Minibinder swaps against a Clostridiaceae universal stress protein

An arginine ends the target chain, just beyond a greasy strand that runs through the binding site. The target is a nucleotide-binding universal stress protein of the UspA family from Clostridiaceae, and the binder has 81 residues. Every structure and every change in binding described here is computed, and none is confirmed by measurement.

Target sequence: MKKIFLLIDGSEICPKAYEHAKKIAEKFDSQIIIFNAQDLTPPFGWLYNPVILKNEKSNPQKIAKRIVEDEKKSFNGTGIKVTTETALGDPAVTILETVEKKDCDLIIMFTHGMSRSKRFLIGSVTNKMVLHSKIPVLVIR

Starting binder, the first lead: SEERQRAKLEFMEALEELLPDDVHVGLAGLPEKLSDEELDALVDELTEEERRIFRRLVRAYRRFMRGEISYEEYVRRVRRR

Predicted complex (target, then binder):
């Protein structure tokens, strides 16, 4: 367990996910890669057209960077090696590509709201990770 | 194979049905690639009873992925209460 991939979406994050990532990294002397993808599929893709991109607050690369750097601060003082990665594109595709490129050993992700229903099958990104990931996926609800 | 992909989803559905709604930890993907020590660390917050259920599901999944039991036998074992 050398590299832990932590998927975040910029929403308020459950403290349990951070505690799990920290606990695992401390036990196995792992590094953590914090990742965010900005989705370019419609309707979100039109937000990244040339007219919108000249607006600094709507620049998807700056948004993704702010998200991962803010979350990296949660690991300050832990002694854990933490790096950040971002991507623009389909979340499932960019996650799998980055996990392979960085040679990660575990994916940690959230599934809000879906575990509160009787059906787990509503989250498309979660299903794609379960089906297509070549490494273990820890899903926290 | 189709059965191997379906087995991953069956594992997650079984977890959702067998563990309390307030359980915030699930394991998806390829649990057969994890040591018992790694699995224990991932589910450290579970009670002893919940860990027992989790290990039963992991054992059934590992046996199916190793070709030791059929898909139908795997599904029967993971849906058993």
């Amino acid at each position: 367990m050398k590299k832990i991939f932590l998927l975040i979406d910029g929403s308020e994050i459950c403290p349990k996910a951070y505690e799990h990532a920290k606990k695992i990294a401390e036990k196995f002397d792992s590094q953590i890669i914090i990742f965010n993808a900005q989705d370019l599929t419609p309707p979100f893709g039109w937000l990244y057209n040339p007219v919108i991109l000249k607006n600094e607050k709507s620049n998807p690369q700056k948004i993704a960077k702010r998200i991962v750097e803010d979350e990296k601060k949660s690991f300050n003082g832990t002694g854990i090696k933490v790096t950040t990665e971002t991507a623009l594109g389909d979340p499932a595709v960019t996650i799998l590509e980055t996990v392979e490129k960085k040679d990660c050993d575990l994916i940690i992700m959230f599934t809000h709201g879906m575990s509160r229903s009787k059906r787990f099958l509503i989250g498309s990104v979660t299903n794609k990770m379960v089906l297509h990931s070549k490494i273990p996926v820890l899903v926290i609800r | 194979s189709e059965e191997r992909q379906r087995a991953k989803l069956e594992f997650m559905e079984a977890l959702e049905e067998l563990l309390p709604d307030d359980v915030h930890v699930g394991l998806a993907g390829l649990p057969e690639k994890l040591s018992d020590e790694e699995l224990d660390a991932l589910v450290d917050e579970l009670t002893e009873e919940e860990r027992r259920i989790f290990r039963r599901l992991v054992r059934a999944y590992r046996r199916f992925m190793r070709g030791e039991i059929s898909y139908e036998e795997y599904v029967r074992r993971v849906r058993r209460r």

At the start, the binder's strand pairs with target Val137 and Val139, and the loop before it hydrogen-bonds to target Arg141. The binder's first helix rests on target Phe120, Val130 and Leu131, and its second on target Ile24, Lys27, Phe28 and Leu106. Swaps always refer to the binder.

Round 1. If K8F+L15V+H24P is applied, binding is predicted to go down. Binder Phe8 reaches target Ile122 and Val139 but gives up the lysine's hydrogen bond to the Leu131 backbone, while binder Leu9 and Met12 lose hydrophobic contacts nearby. Binder Pro24 rests on target His20 without the histidine's bonds to Lys16 and Arg141, and binder Val15 makes no lasting contact. The new packing apparently fails to cover these losses, and the start remains the current lead.

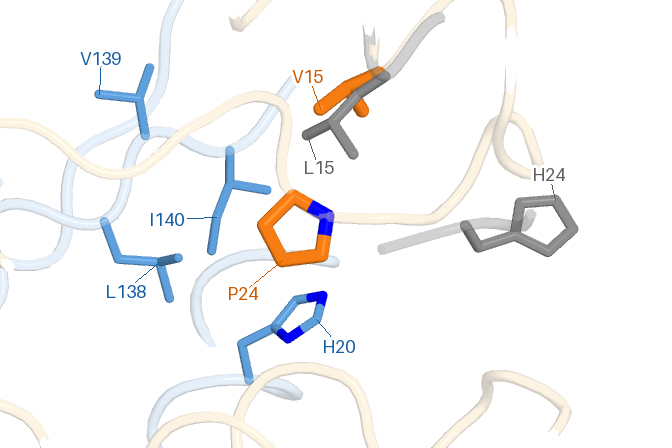
H24P and L15V near target His20, Leu138, Val139 and Ile140, with old side chains gray, new ones orange and target residues blue. Throughout, dashed lines are the polar contacts of just the one model drawn; the discussion ignores those that don't recur across predictions.

Round 2. The K8F+H24I+E38V variant is expected to lose affinity for the target. Binder Ile24 exchanges its hydrogen bonds for packing on target Leu138, and binder Val38 keeps the glutamate's partners, target Met1 and Phe28. With K8F, binder Met12 again leaves target Val130 and Val139, which suggests the ring competes with its neighbor for that patch. The lead stays.

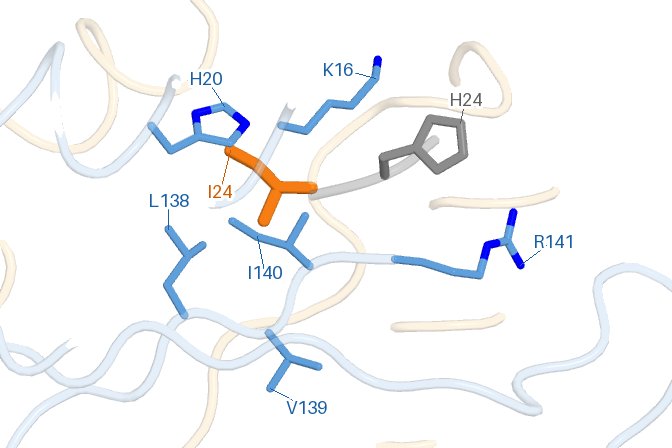
H24I beside target Lys16, His20, Leu138 and Arg141.

Round 3. For the L9I+E37K+E45S variant, the modelled strength of binding persists. Binder Ile9 covers target Leu131 as leucine does. Binder Lys37 keeps target Phe28 but leaves Lys27, Ser45 drops target His20, and binder Glu16 gains a salt bridge to target Arg119. These changes seem minor or offsetting, and none is kept.

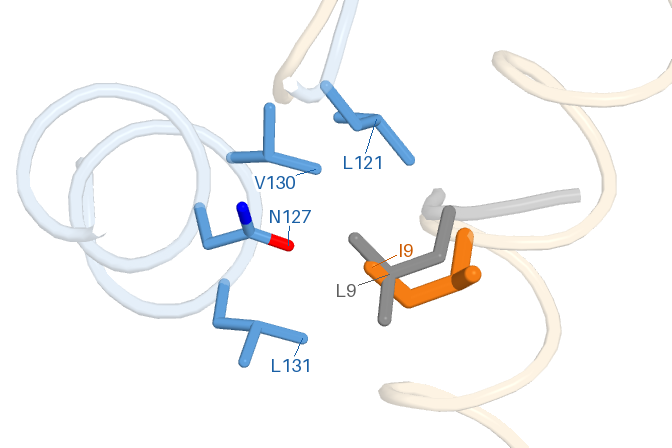
L9I near target Leu121, Asn127, Val130 and Leu131.

Round 4. After Q5E+L9K+G29S, the binder shows a large predicted loss in affinity relative to the current lead. Neither binder Glu5 nor Lys9 holds target Leu131, a greasy side chain ill suited to charged partners. Binder Ser29 adds hydrogen bonds to target Val137, but binder Ala28 loses Val130 and Met12 loses Val139. Eroded hydrophobic packing is the likely cost, and the set is dropped.

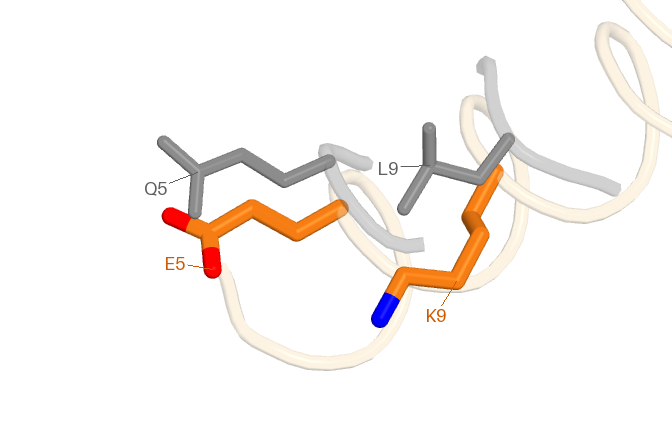
L9K and Q5E, with no target residue close enough to be drawn.

Round 5. If K8V+G26A+L34G is applied, computed binding goes down. Binder Val8 packs on target Val130 and Leu131 but cannot supply the lysine's hydrogen bond. Binder Ala26 loses the backbone pairing with target Val139, and Gly34 has no side chain to lay on target Pro136. The whole binder shifts, so blame is hard to place. The lead is unchanged.

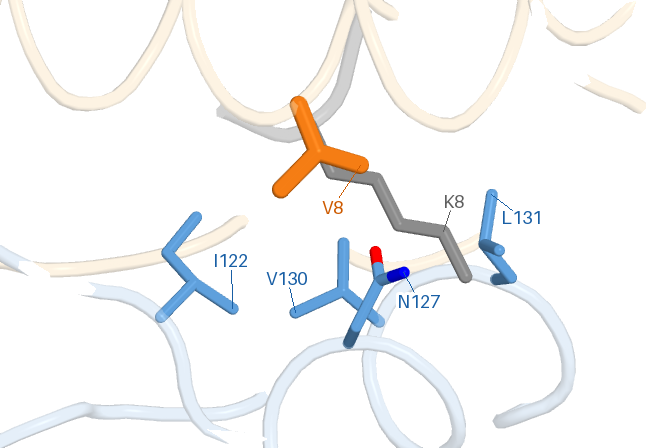
K8V near target Ile122, Asn127, Val130 and Leu131.

Round 6. The M12G+E38D+L42A variant is predicted to lose much of its affinity. No reliable bound arrangement emerges, so only the old contacts offer clues. In the lead, binder Met12 covers target Phe120, Val130 and Val139, Glu38 lies on target Met1 and Phe28, and Leu42 meets target Ile24 and Leu106. Shortening all three plausibly loosens both helices at once, and the variant is discarded.

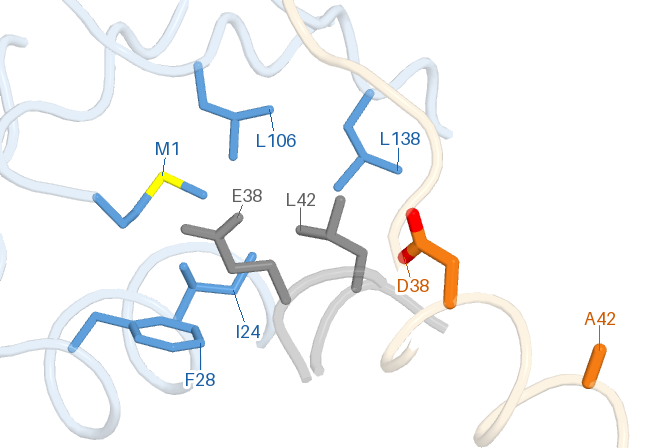
L42A and E38D, laid onto the earlier pose, near target Met1, Ile24, Phe28, Leu106 and Leu138.

Round 7. For the G26W+G29L+L34Y variant, the predicted strength of binding shrinks sharply. This binder also cannot be placed with confidence. Bulky groups replace two glycines in the strand that pairs with the target, and a ring replaces the leucine on target Pro136. Crowding is possible, but no single swap can be blamed. The lead holds.

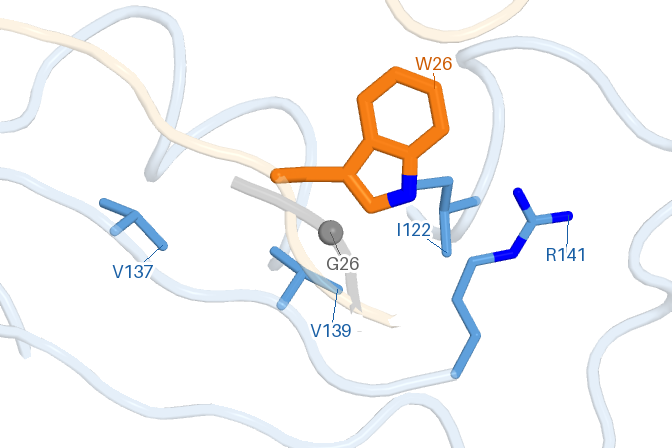
G26W near target Ile122, Val137, Val139 and Arg141.

Round 8. After L27F+A28I+L42A, the model gives a large loss in affinity. Binder Phe27 and Ile28 add packing on the target strand from Val137 to Val139. Binder Ala42, however, only grazes target Ile24 and no longer packs on Leu106, and binder Lys8 loses its bond to target Leu131. L42A now appears in two steep declines, hinting that this hydrophobic patch needs a longer side chain. Nothing is kept.

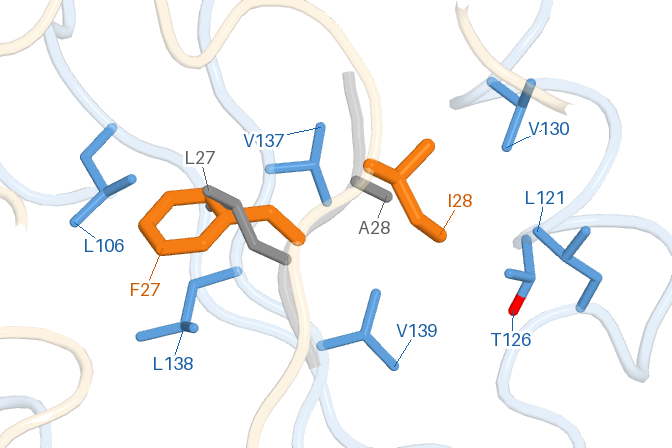
A28I and L27F against target Leu106, Val130, Val137, Leu138 and Val139.

Round 9. If L9Q+H24P+G26Y is applied, binding is expected to go up. Binder Tyr26 keeps the backbone pairing with target Val139 and lays its ring on Val139 and Arg141, a good match for a greasy side chain and a flat guanidinium group. Binder Pro24 holds a backbone bond to target Arg141, and Asp21 adds another. These gains seem to outweigh binder Gln9 largely leaving target Leu131 and Met12 leaving Phe120 and Val139. Evidently position 26 can accept a ring, and H24P need not be harmful. This becomes the current lead.

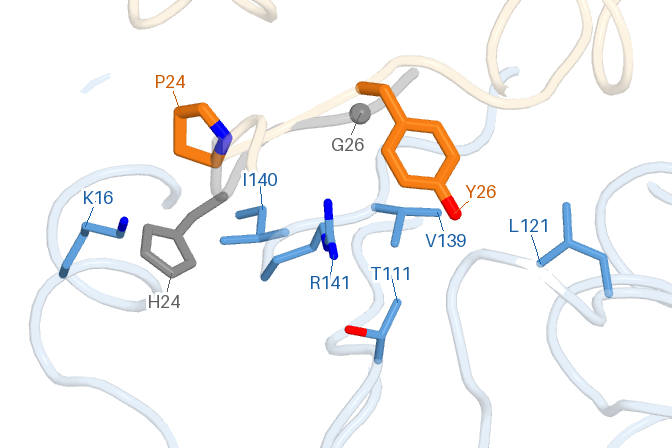
G26Y and H24P near target Lys16, Leu121, Val139 and Arg141.

Round 10. The G29A+L34V+A41R variant is modelled to lose affinity. Binder Ala29 adds packing on target Val130 and Val137, and Val34 retains target Pro136. Binder Arg41 hydrogen-bonds to target Lys27 but brings a positive charge near it. Elsewhere, binder Asp21 loses target Arg141 and Glu16 stops packing on Arg119. Those losses may matter more than the gains, and the round 9 design stays.

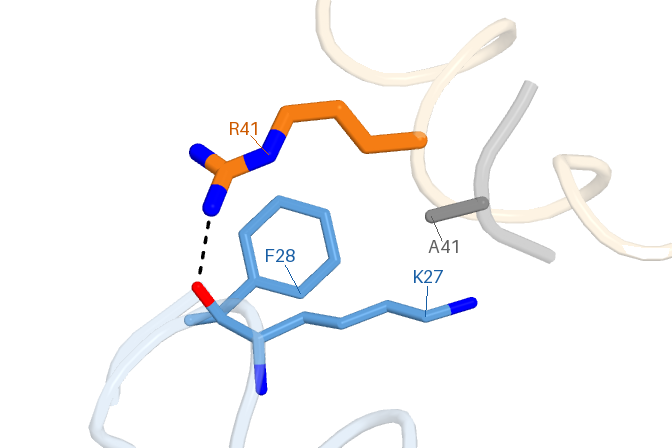
A41R beside target Lys27 and Phe28.

Round 11. For the P24D+V25I+Y71L variant, the computed strength of binding shrinks. Binder Asp24 forms salt bridges with target Lys16 and Arg116, and Ile25 extends its packing to target His20 and Ile140. Binder Leu42 loses target Leu138, but the contacts explain little. Losing the proline's rigidity, or altering position 71 away from the interface, might affect the binder's own fold. The lead stands.

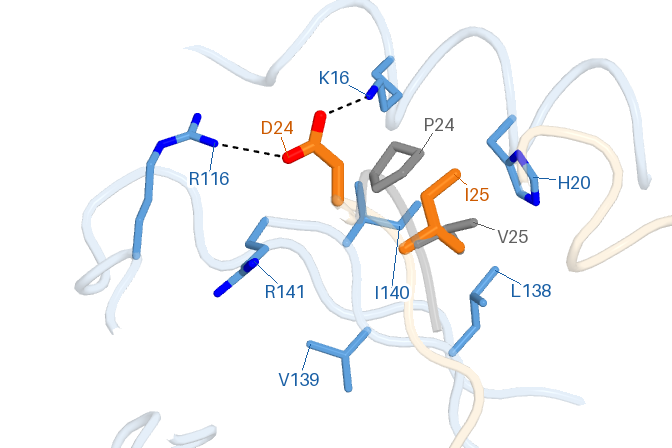
V25I and P24D near target Lys16, His20, Arg116, Leu138 and Ile140.

Round 12. After A28P+L30F+E37Q, the binder shows a steep predicted loss in affinity. Proline has no backbone NH to donate, and binder Pro28 no longer pairs with target Val137. The binder shifts: its Leu27 takes over that pairing, while Pro24 and Tyr26 lose their backbone bonds to target Arg141 and Val139. Binder Phe30 and Gln37 lose their contacts too. A strand out of register is the likeliest cause, and the set is dropped.

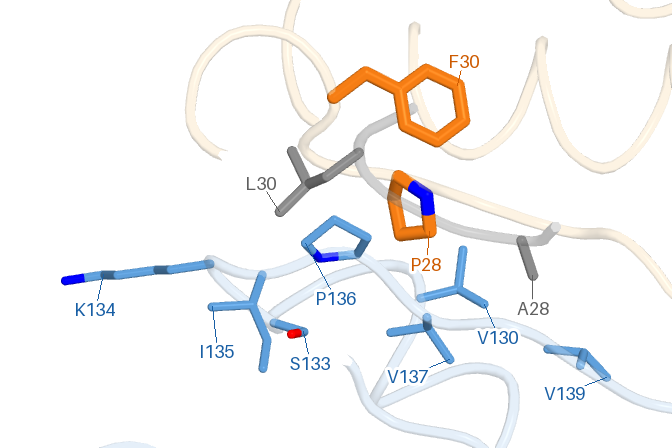
L30F and A28P near target Val130, Lys134, Ile135, Pro136 and Val137.

Round 13. If E16G+L34M+A41V is applied, modelled binding goes down. Binder Met34 and Val41 keep their predecessors' partners, target Pro136 and the Lys27 and Phe28 pair. Binder Gly16 gives up the glutamate's contacts with target Lys118 and Arg119. Removing an acid from that basic loop, and putting flexible glycine in a helix, makes E16G the main suspect. The lead is retained.

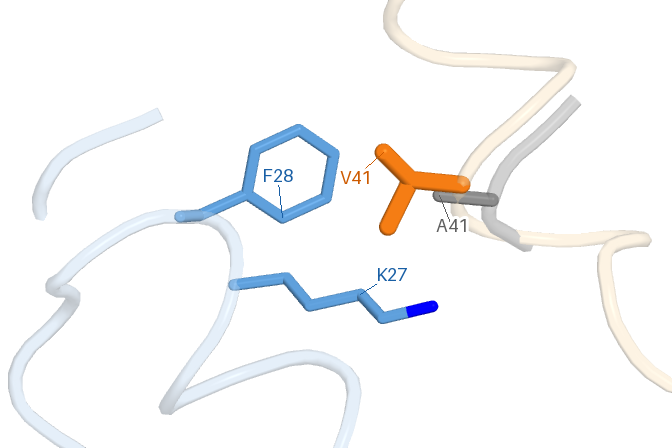
A41V beside target Lys27 and Phe28.

Round 14. The E16K+P24K+E45D variant is expected to lose a great deal of affinity. Binder Lys16 leaves target Lys118 and Arg119 for Phe120, and binder Lys24 sits close to the like charge of target Lys16. Binder Asp45 bonds to target His20 and Lys23, yet repulsion from this basic surface probably dominates. The variant is set aside.

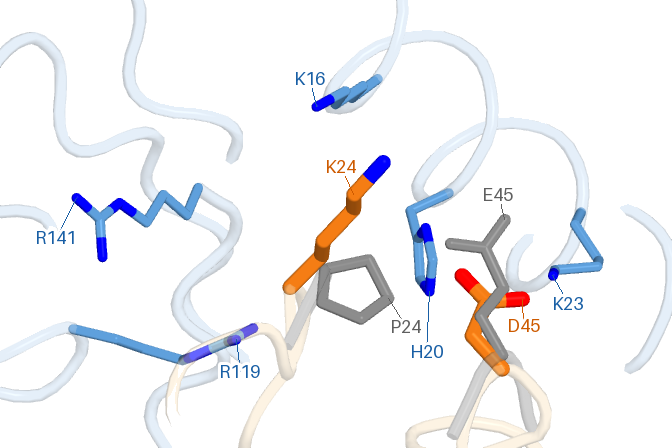
P24K and E45D near target Lys16, His20, Lys23 and Arg141.

Round 15. For the Q5K+K8R+L27I variant, the predicted strength of binding holds steady. Binder Arg8 hydrogen-bonds to the backbone of target Leu131 and Ser133, while Ile27 loosens from target Leu138 and Lys5 makes no lasting contact. Gain and loss may cancel, and the round 9 design remains the current lead.

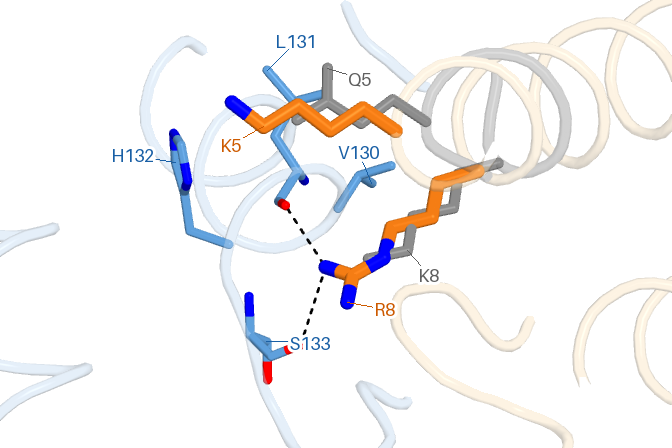
K8R and Q5K near target Val130, Leu131, His132 and Ser133.

Round 16. After L15Q+A41V+V43I, the binder shows a computed gain in affinity over the current lead. Binder Val41 offers more hydrophobic surface to the same target Lys27 and Phe28. Nearby, binder Leu42 reaches target Phe28 and Asp44 forms a salt bridge with Lys27, although Tyr26 stops packing on target Arg141. Binder Gln15 and Ile43 have no steady partners. The second helix may sit better, but A41V also appears in the round 13 decline and cannot take sole credit. All three swaps carry forward.

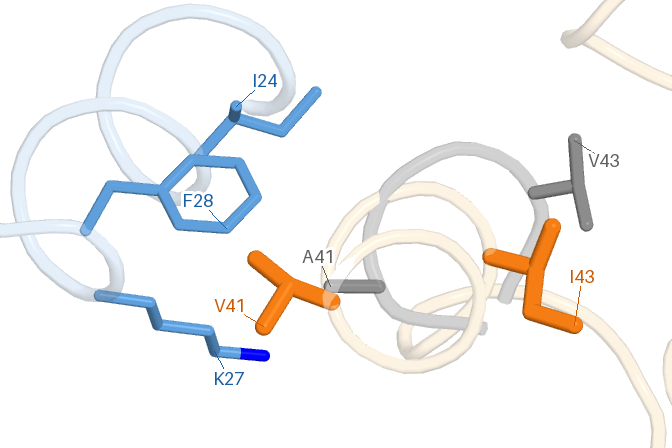
A41V and V43I near target Ile24, Lys27 and Phe28.

Round 17. If E16F+D21G+K33W is applied, binding is predicted to go down. Binder Phe16 moves from target Lys118 to Phe120 and Ile122. Binder Trp33 spreads over target Lys134 to Pro136 but loses the lysine's hydrogen bond, and Gly21 keeps its backbone bond to target Arg141. The added packing does not explain the decline, though removing two acids beside a basic region might. The round 16 design stays.

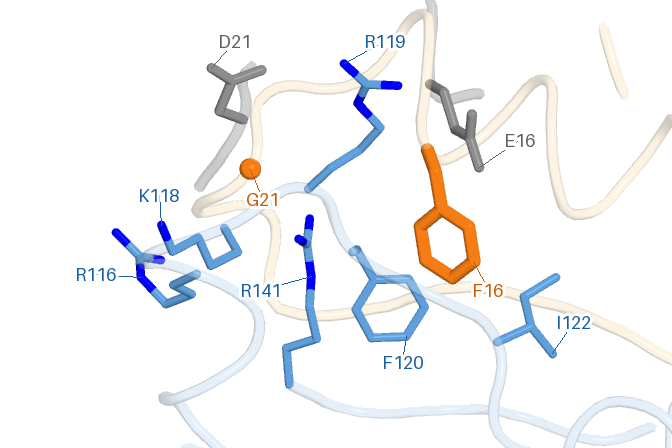
E16F and D21G near target Arg116, Lys118, Arg119, Phe120, Ile122 and Arg141.

Round 18. The L30G+D44S+E45P variant is expected to gain affinity for the target. Binder Gly30 sheds packing on target Lys134 and Ile135, and Ser44 and Pro45 give up salt bridges to target Lys27 and Lys23, though Pro45 keeps His20. Meanwhile binder Lys8 regains target Leu131 and Met12 regains Val130. The local contacts do not account for the gain; reshaped loops may let the first helix settle. This becomes the current lead.

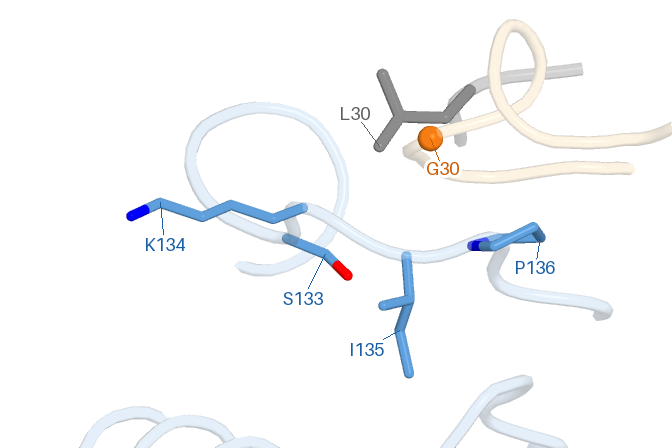
L30G beside target Ser133, Lys134, Ile135 and Pro136.

Round 19. For the L19Q+D21G+L42M variant, the modelled strength of binding shrinks. Binder Gln19 loses a backbone bond to target Arg119, and Gly21 forfeits the aspartate's salt bridges with Arg116 and Arg119. Binder Met42 keeps target Leu106 and Leu138 but misses Ile24. Each swap removes a contact, so any could contribute, and none is kept.

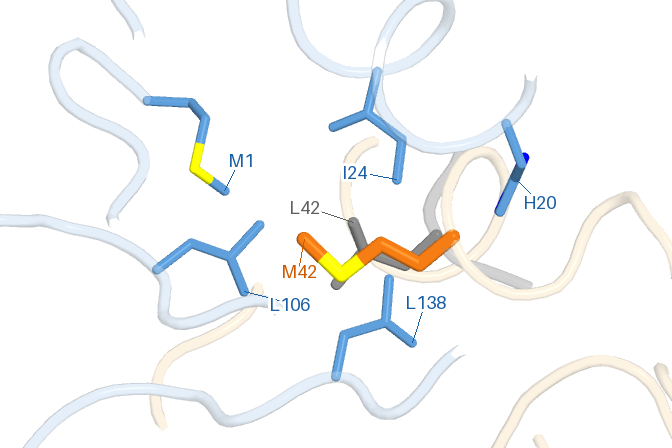
L42M near target Met1, His20, Ile24, Leu106 and Leu138.

The best design is that of round 18, carrying L9Q+H24P+G26Y, L15Q+A41V+V43I and L30G+D44S+E45P. It is predicted to bind far better than the start, with a confidently modelled interface.

Final binder: SEERQRAKQEFMEAQEELLPDDVPVYLAGGPEKLSDEELDVLISPLTEEERRIFRRLVRAYRRFMRGEISYEEYVRRVRRR

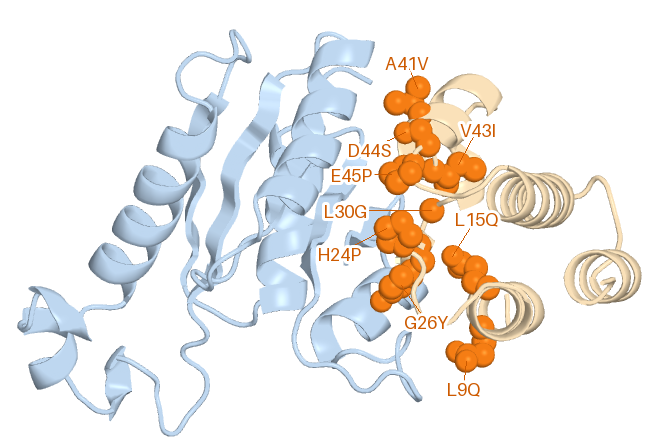
The final complex, with the target pale blue, the binder pale orange and side chains that differ from the start as orange spheres.

The predictions favor a binder whose residues 24 to 29 pair in register with target Val137, Val139 and Arg141. Binder Val25 and Leu27 supply aliphatic packing on target Leu138, and Tyr26 covers target Phe120, Val139 and Arg141. On one flank, the favored design sets binder Val41 and Leu42 against the hydrophobic patch of target Ile24, Phe28 and Leu106, with Leu34 on target Pro136. On the other, binder Met12 packs on target Val130 and a long basic side chain at position 8 bonds to the Leu131 backbone. Acids at binder positions 16 and 21 suit the basic loop around target Arg116 and Arg119, whereas those at 44 and 45 appear dispensable.

Because the swaps come in groups, the cautions are inferences. The predictions disfavor proline at binder position 28, lysine at 16 and 24, charges facing target Leu131 from 5 and 9, and short side chains at 12 and 42. Extra bulk or extra salt bridges do not reliably improve predicted binding.